Researcher: The binder, a nanobody, covers a patch of helices and loops on heat shock protein 67Bb from Trypanosoma. Residues are numbered sequentially along each chain.

Target: MPLNYDQMVDLVNRNQSGESHIPIIDVRGEDEVSDTGMIPTAVNVPLNELADAVHLKDSAFAEKYGSEKPEKSKPVVLYCLKGMRAEKAREVLEQEGYTAINTYPGSWEEWSAHH

Starting binder: QVQLQESGGGLVQPGGSLRLSCAASGSISLVPRMGWYRQAPGKQREQVATIQIDGKAYYADSVKGRFTISRDNAKNTVYLQMNSLKPEDTAVYYCNAQYYDRSNIQRSSWGQGTQVTVSS

Computed backbone of the complex, before any changes:
Amino acid sequence: MPLNYDQMVDLVNRNQSGESHIPIIDVRGEDEVSDTGMIPTAVNVPLNELADAVHLKDSAFAEKYGSEKPEKSKPVVLYCLKGMRAEKAREVLEQEGYTAINTYPGSWEEWSAHH
Amino acid sequence: QVQLQESGGGLVQPGGSLRLSCAASGSISLVPRMGWYRQAPGKQREQVATIQIDGKAYYADSVKGRFTISRDNAKNTVYLQMNSLKPEDTAVYYCNAQYYDRSNIQRSSWGQGTQVTVSS
């Protein structure tokens, strides 16, 4: 289910306060994220690594990406620059058995315009 | 811009101890995670220990039981107490912080590094 900007702000605030633990994944390339930053509480898992990343053991994922690996039955939110790679990432995670995948189509482009 | 300043490195004999400090300063709203990484000559940088704002810590297997990471949230400062040091711990130790800036953007910053040398 796609989230709009106000829903993303609410999610980010709840993650920052500890009220929520819903993972947010930025699937942009590492160079893009290094250049611009990313949405607070997000972790960067580039699209081309995503399938391999979710096959890591939980401890290895946490060590590499700095956050707990998303559970397959629990919500996860995907975004990129403009939304297209987030949709491809959705397909990747669906093939890996994830059942509660959401996207933020406005992505970094929308977030950065408001901040 | 956020600046990280490491201190506390040096030369120590095997079995000795050192305490590293790293303070983050600048346009910071919150620092959800800080950590220590190290790089020995000819090797890739590796994670040593990280600590979240709530105090939860993670350690590389090679340092468990010998190193303790801690943080002072009011000062945005992270510490690494290194005990029972071995020659294999010789490396440049880098501080890393993941922070939210005042524009509500998550960024990462690295310190310049501090040399730790363990030699008889």
């Amino acid at each position: 289910m796609p989230l709009n900007y106000d829903q993303m702000v609410d999610l980010v605030n709840r993650n920052q306060s500890g009220e929520s633990h819903i993972p947010i994944i930025d699937v942009r390339g590492e160079d893009e994220v290094s250049d611009t930053g990313m949405i607070p509480t997000a972790v960067n898992v580039p699209l081309n690594e995503l399938a391999d990343a979710v096959h890591l053991k939980d401890s290895a994922f946490a060590e590499k990406y700095g956050s707990e690996k998303p559970e397959k039955s629990k919500p996860v939110v995907l975004y990129c620059l403009k939304g297209m790679r987030a949709e491809k990432a959705r397909e990747v995670l669906e093939q890996e058995g994830y059942t509660a995948i959401n996207t933020y189509p406005g992505s970094w482009e929308e977030w950065s315009a408001h901040h | 811009q956020v600046q990280l300043q490491e201190s506390g490195g040096g030369l120590v004999q095997p079995g000795g101890s050192l305490r590293l400090s790293c303070a983050a300063s600048g346009s910071i709203s919150l620092v959800p995670r800080m950590g220590w990484y190290r790089q020995a000559p000819g090797k890739q940088r590796e994670q040593v220990a990280t600590i979240q704002i709530d105090g939860k810590a993670y350690y590389a297997d090679s340092v468990k039981g010998r190193f303790t990471i801690s943080r002072d949230n009011a000062k945005n400062t992270v510490y690494l107490q290194m005990n029972s040091l071995k020659p294999e711990d010789t490396a440049v130790y880098y501080c890393n912080a993941q922070y939210y800036d005042r524009s509500n953007i998550q960024r990462s910053s690295w310190g310049q590094g501090t040399q730790v040398t363990v030699s008889s």

What holds them together?

Modeller: Every structure and binding effect here is computed, not measured. In the binder's CDR3 loop, Tyr100 rests on target Gln16 and Pro40, and Ile105 on target Gly37 and Trp108. Binder Gln106 pairs backbones with target Met38, and binder Arg107 hydrogen-bonds to the target's Thr36 backbone. In CDR1, Arg33 lies against target Gly66.

Researcher: Every substitution is in the binder. Take Tyr58 to Leu, in CDR2. Is predicted binding stronger or weaker?

Modeller: Neither; about equal. Tyr58 has no lasting target contact, while leucine settles against target Ala62. That small nonpolar contact seems to add little, and the starting design stays.

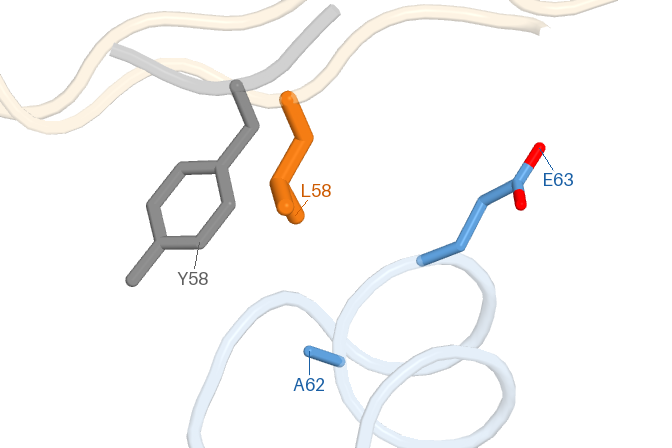
Tyr58 to Leu near target Ala62 and Glu63, with the old side chain gray, the new one orange and target residues blue. The close-ups each come from a single predicted structure, whose polar contacts are dashed; a bond that most other predictions lack is treated as absent in the text.

Researcher: Consider Ser29 to Ala, Gln52 to Asn, Arg102 to Leu and Ser103 to Gly. Do they raise, lower or preserve predicted binding?

Modeller: They lower it sharply, leaving no reliable binding pose. Of these residues, spread over all three CDRs, only Ser103 even grazes the target, at His115. The contacts don't explain the loss.

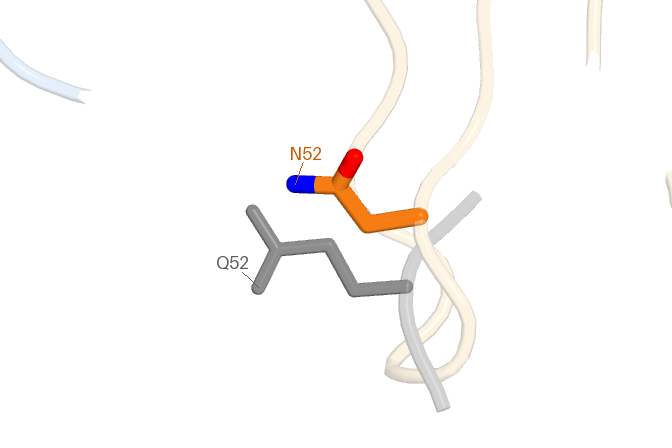
Gln52 to Asn, with no target residue close enough to draw.

Researcher: Does Tyr100 to Trp hurt predicted binding?

Modeller: No, it helps. The larger ring keeps target Gln16 and Pro40 and also reaches Thr41, probably covering more surface. Binder Asn104 gains a hydrogen bond to target Gln16, and binder Gln106 trades its bond to the target's Ile39 backbone for one to Thr41. This becomes the best design so far.

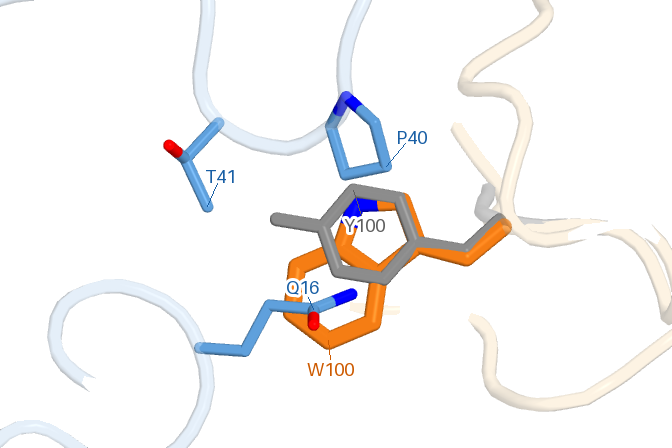
Tyr100 to Trp beside target Gln16, Pro40 and Thr41.

Researcher: Up, down or flat: predicted binding after Val31 to Ile, Trp100 to Tyr, Arg102 to Gly and Gln106 to Ser?

Modeller: Far down, with no dependable pose. Tyrosine already supports a pose in the starting design, and Val31 and Arg102 have no steady contacts. Serine may be too short for Gln106's bonds to the target's Thr41 and Ala42 backbone, but this step doesn't isolate it.

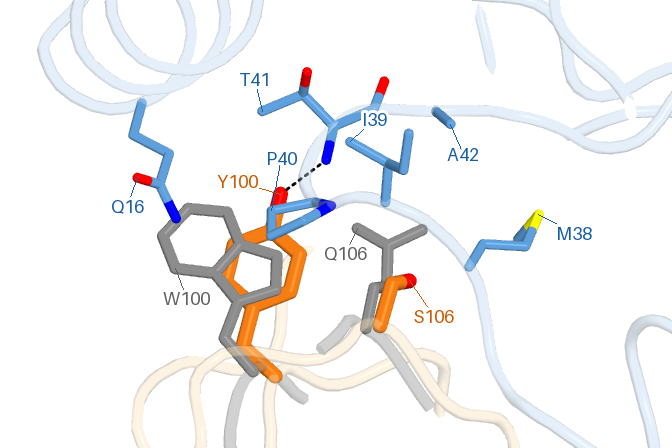
Gln106 to Ser and Trp100 to Tyr near target Gln16 and Met38 through Ala42.

Researcher: Is predicted binding preserved with Asn104 to Met?

Modeller: No, it's greatly reduced, and the pose becomes uncertain. Methionine lacks the amide that lets asparagine hydrogen-bond to target Gln16. That bond may matter in the arrangement built around binder Trp100.

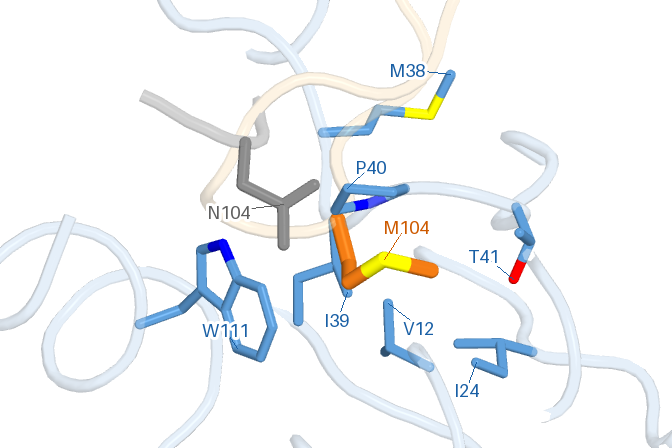
Asn104 to Met, laid onto the earlier pose, near target Val12, Pro40 and Trp111.

Researcher: Is modelled binding stronger or weaker with Ser103 to Lys?

Modeller: Much weaker, with no convincing pose. Serine only brushes target His115, so lost contacts don't explain it. A long, charged side chain may fit poorly in this arrangement of CDR3.

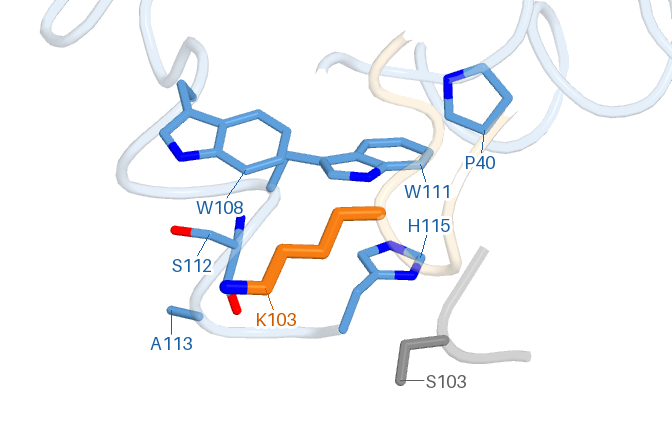
Ser103 to Lys, laid onto the earlier pose, near target Trp108, Trp111 and His115.

Researcher: Consider Trp100 to Lys, Ser103 to Phe, Asn104 to Asp and Arg107 to Lys. What happens to predicted binding?

Modeller: It falls steeply, and no pose is trustworthy. The ring on target Pro40 goes, and the residues bonding to target Gln16 and Thr36 both change. Any of these could contribute.

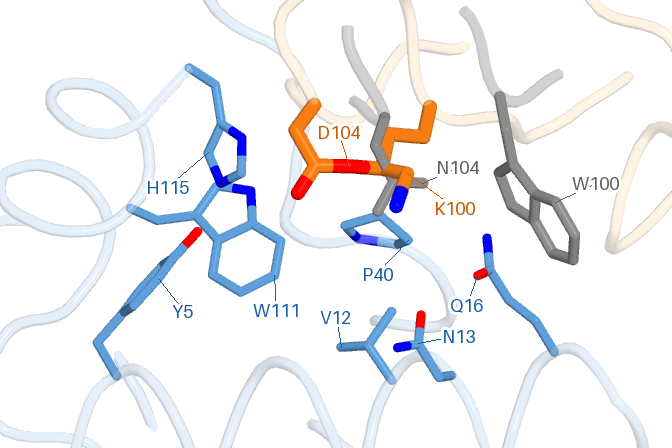
Trp100 to Lys and Asn104 to Asp near target Gln16, Pro40 and Trp111.

Researcher: Do Trp100 to Gln, Asn104 to Trp, Ile105 to Leu and Gln106 to His hurt predicted binding?

Modeller: Yes, badly, with no reliable pose. All four original residues touch the target, together spanning Gln16, the loop around Pro40, and Trp108. Reshaping so much of CDR3's contact face probably spoils the fit.

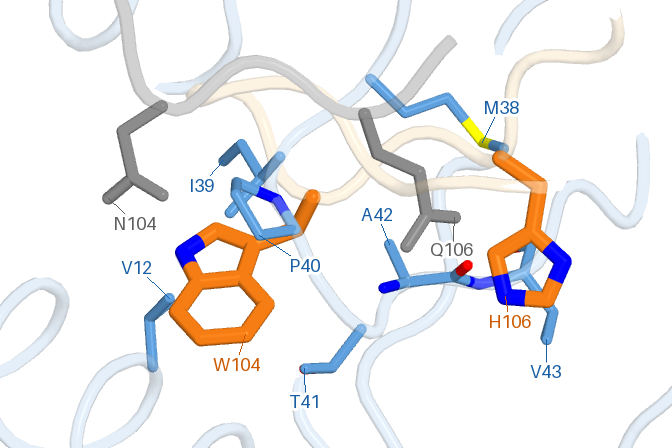
Gln106 to His and Asn104 to Trp, laid onto the earlier pose, near target Val12 and Met38 through Val43.

Researcher: Up, down or flat: predicted binding after Trp100 to Ala?

Modeller: Far down, and the binder shifts. Alanine's methyl keeps target Pro40 but loses Gln16 and Thr41. Binder Asn104 gives up its bond to target Gln16 and lies against Trp111, while binder Tyr58 meets target Glu68. These new contacts apparently don't compensate, so the Trp100 design stays.

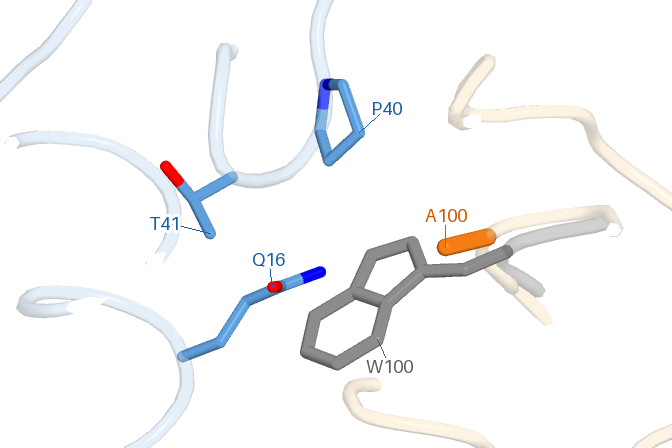
Trp100 to Ala beside target Gln16, Pro40 and Thr41.

Researcher: Is predicted binding preserved with Tyr58 to Leu, Trp100 to Ala, Ser103 to Lys and Asn104 to Met together?

Modeller: Preserved and improved, in a shifted pose. Ala100 keeps target Pro40. Met104 packs against target Trp111 and His115, with a backbone hydrogen bond to Trp111. Leu58 meets target Ser67 and Glu68, while Lys103 only grazes His115. Binder Pro32, Ile53 and Asp54 gain target Gln16, Ser17 and Gly18 respectively, though binder Gln106 loses its bond to Ala42.

Researcher: Yet separately, one is neutral and three are harmful in the predictions.

Modeller: Their effects depend on each other. Plausibly, removing the large ring lets the binder move, bringing position 104 onto an aromatic surface that suits methionine better than asparagine. No single substitution earns the credit, and all four carry forward as the best design so far.

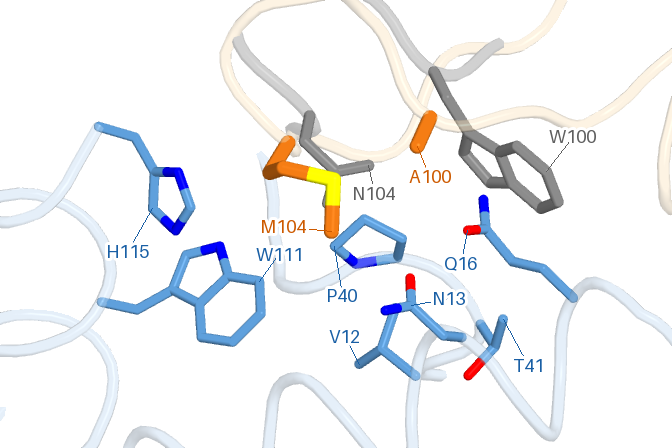
Asn104 to Met and Trp100 to Ala near target Gln16, Pro40, Trp111 and His115.

Researcher: With Pro32 to Gln and Ala100 to Phe, is predicted binding stronger or weaker?

Modeller: Much weaker, with no settled pose. The rigid proline against target Gln16 goes, and a ring returns beside target Pro40, where the shifted pose may lack room. Either could be responsible.

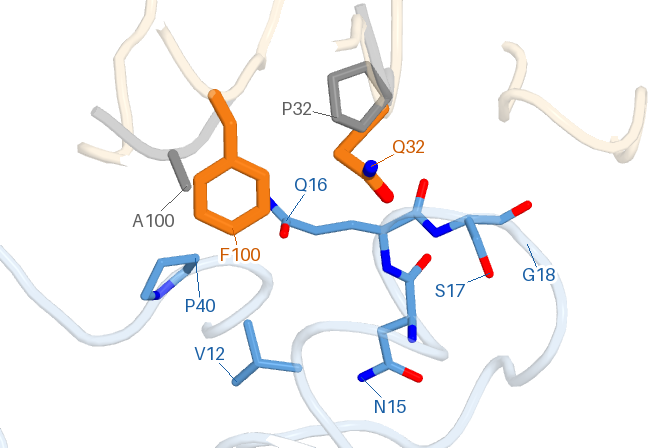
Ala100 to Phe and Pro32 to Gln, laid onto the earlier pose, near target Gln16, Ser17 and Pro40.

Researcher: Consider Pro32 to Glu, Tyr99 to Leu, Lys103 to Ala and Gln106 to Ile. Do they raise, lower or preserve predicted binding?

Modeller: They lower it greatly. Glu32 leaves target Gln16 to bond with the Thr41 backbone. Ile106 keeps the backbone pairing with target Met38, but its nonpolar side chain cannot supply glutamine's bond to Thr41. Contacts at binder positions 99 and 103 don't change. CDR2 loses target Ser17, Gly18 and His21, which new contacts with Glu63, His115 and Asp35 apparently cannot offset.

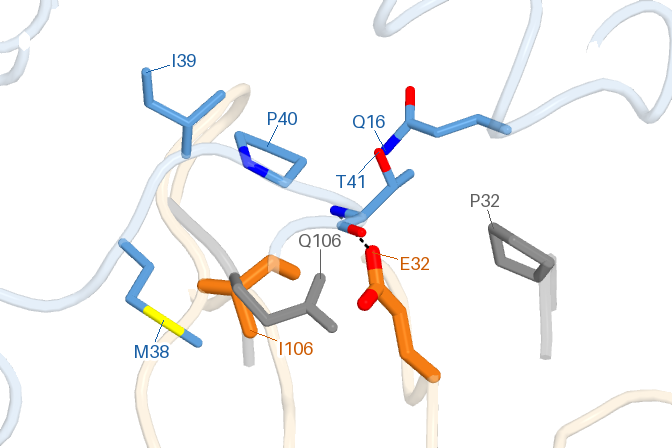
Gln106 to Ile and Pro32 to Glu near target Gln16, Met38, Pro40 and Thr41.

Researcher: Do Asp54 to Asn, Leu58 to Tyr, Ala100 to Tyr and Lys103 to Ser hurt predicted binding?

Modeller: Yes, severely; the pose becomes unreliable. Asp54, which hydrogen-bonds to target His21, loses its charge, and rings replace smaller side chains against target Glu68 and Pro40. Crowding is plausible, though no cause is isolated.

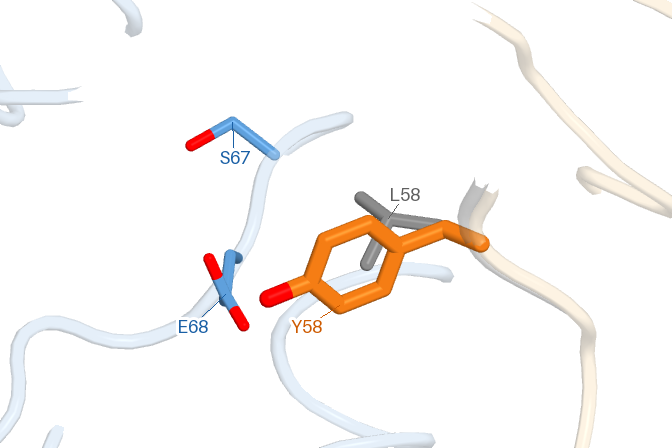
Leu58 to Tyr, laid onto the earlier pose, beside target Ser67 and Glu68.

Researcher: Up, down or flat: predicted binding after Ile105 to Asp?

Modeller: Far down, without a credible pose. Isoleucine covers target Gly37 and Trp108. A short, negatively charged side chain probably covers that ring poorly and is costly to pull out of water.

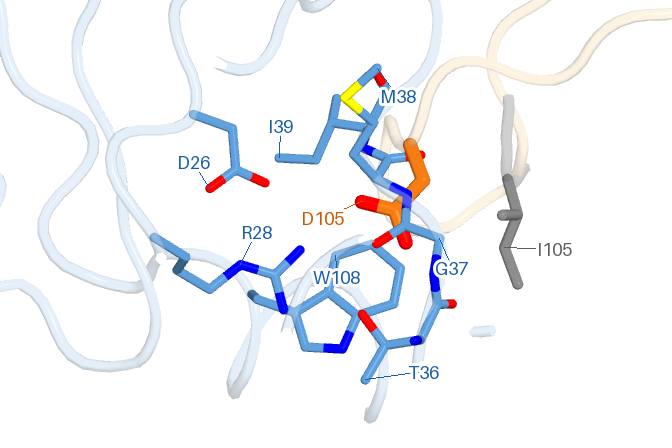
Ile105 to Asp, laid onto the earlier pose, near target Asp26, Gly37 and Trp108.

Researcher: Is predicted binding preserved with Ile53 to Asp, Lys56 to Arg, Leu58 to Phe and Tyr99 to Phe?

Modeller: No, it's greatly reduced, with no clear pose. Tyr99 has no steady contact, but Ile53 rests on target Ser17, Lys56 forms a salt bridge with target Glu68, and Leu58 packs there too. Arginine keeps the charge, yet the combined changes may disrupt CDR2's fit.

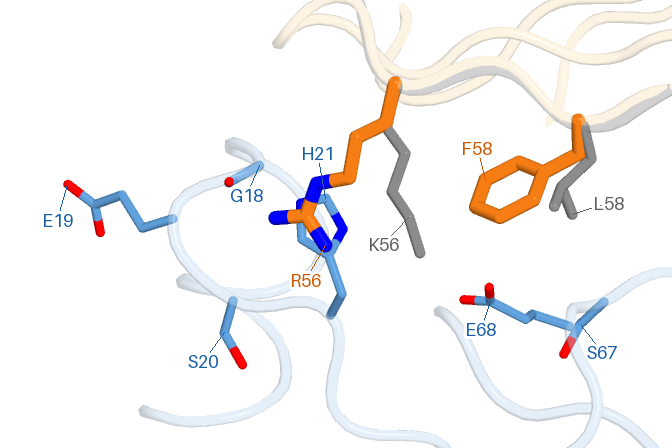
Lys56 to Arg and Leu58 to Phe, laid onto the earlier pose, near target His21, Ser67 and Glu68.

Researcher: Is expected binding stronger or weaker with Pro32 to His, Ile53 to Pro, Leu58 to Tyr and Ile105 to Leu?

Modeller: Much weaker, and no pose is dependable. The residues resting on target Gln16, Ser17, Glu68 and Trp108 all change, and proline may distort CDR2. Even the mild swap to leucine can't be judged separately.

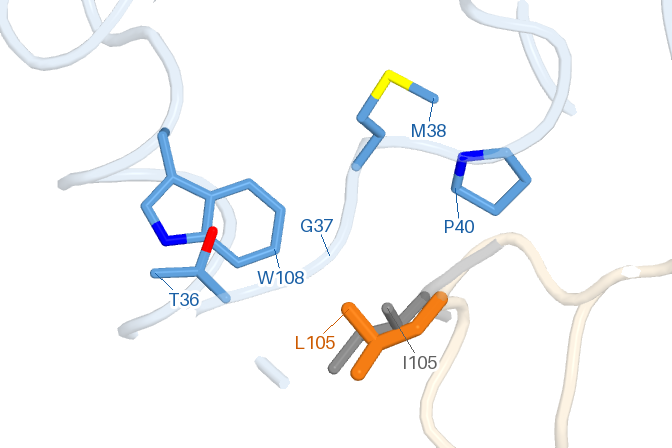
Ile105 to Leu near target Gly37, Met38 and Trp108.

Researcher: Consider Asp54 to Glu, Leu58 to Arg, Tyr99 to Ser and Met104 to Ile. What happens to predicted binding?

Modeller: It drops sharply, leaving the pose uncertain. Branched isoleucine may not follow target Trp111 and His115 as flexible methionine does, and longer glutamate may misplace the bond to target His21. The other substitutions could matter too.

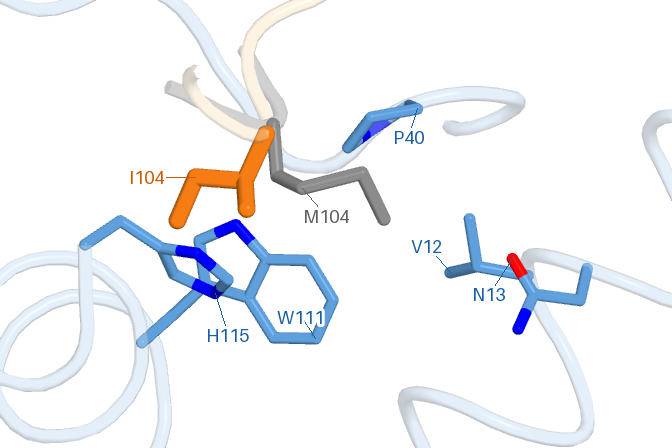
Met104 to Ile, laid onto the earlier pose, near target Val12, Trp111 and His115.

Researcher: Do Arg33 to Lys and Ile105 to Arg hurt predicted binding?

Modeller: No, they help. Arg33 has no steady contact in this pose, whereas lysine hydrogen-bonds to the target's Gly66 backbone. Arg105 gives up target Gly37 but keeps Trp108, where a long, positively charged side chain could suit the aromatic ring. Their shares can't be separated, and both carry forward.

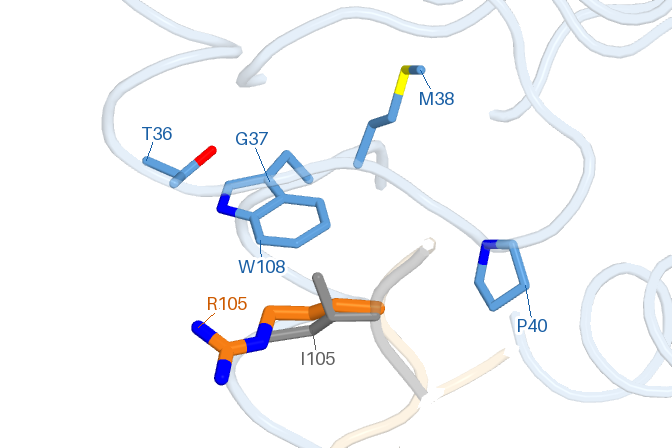
Ile105 to Arg near target Gly37, Met38 and Trp108.

Researcher: Which design is best overall, and what does this target want?

Modeller: That one, with a confidently modelled interface and far better predicted binding than the start. It carries Lys33, Leu58, Ala100, Lys103, Met104 and Arg105.

Final binder: QVQLQESGGGLVQPGGSLRLSCAASGSISLVPKMGWYRQAPGKQREQVATIQIDGKALYADSVKGRFTISRDNAKNTVYLQMNSLKPEDTAVYYCNAQYADRKMRQRSSWGQGTQVTVSS

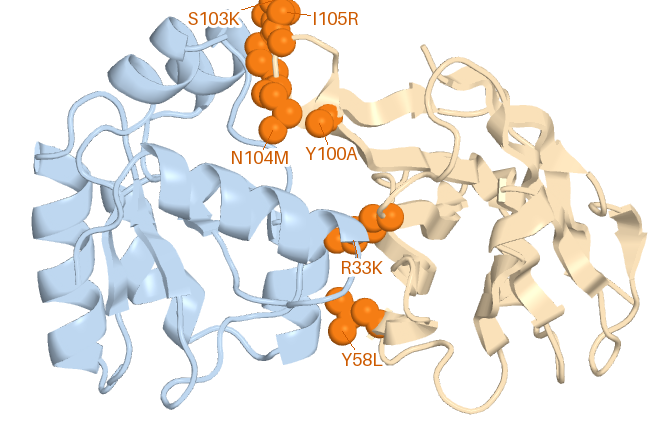
The whole final complex, target pale blue and binder pale orange, with side chains that differ from the start as orange spheres.

Modeller: The predictions favor a CDR3 with Gln106 bonding to the backbone of target Met38 and Thr41, flexible, nonpolar Met104 on target Trp111 and His115, and arginine or isoleucine at 105 against target Trp108. Position 100 depends on the pose: tryptophan suits the original one, while alanine is favored alongside Leu58, Lys103 and Met104.

In CDR1 and CDR2, the favored design rests Pro32 and Ile53 on target Gln16 and Ser17, offers polar Gln52 and Asp54 to target His21, sets positive Lys56 and nonpolar Leu58 against target Glu68, and bonds Lys33 to target Gly66. Those preferences are less certain, since most are tested only in groups.

The predictions argue against aspartate at 105, against introducing Ala100, Lys103 or Met104 alone into the Trp100 design, and, more tentatively, against rings at 58 or 100 once the pose has shifted.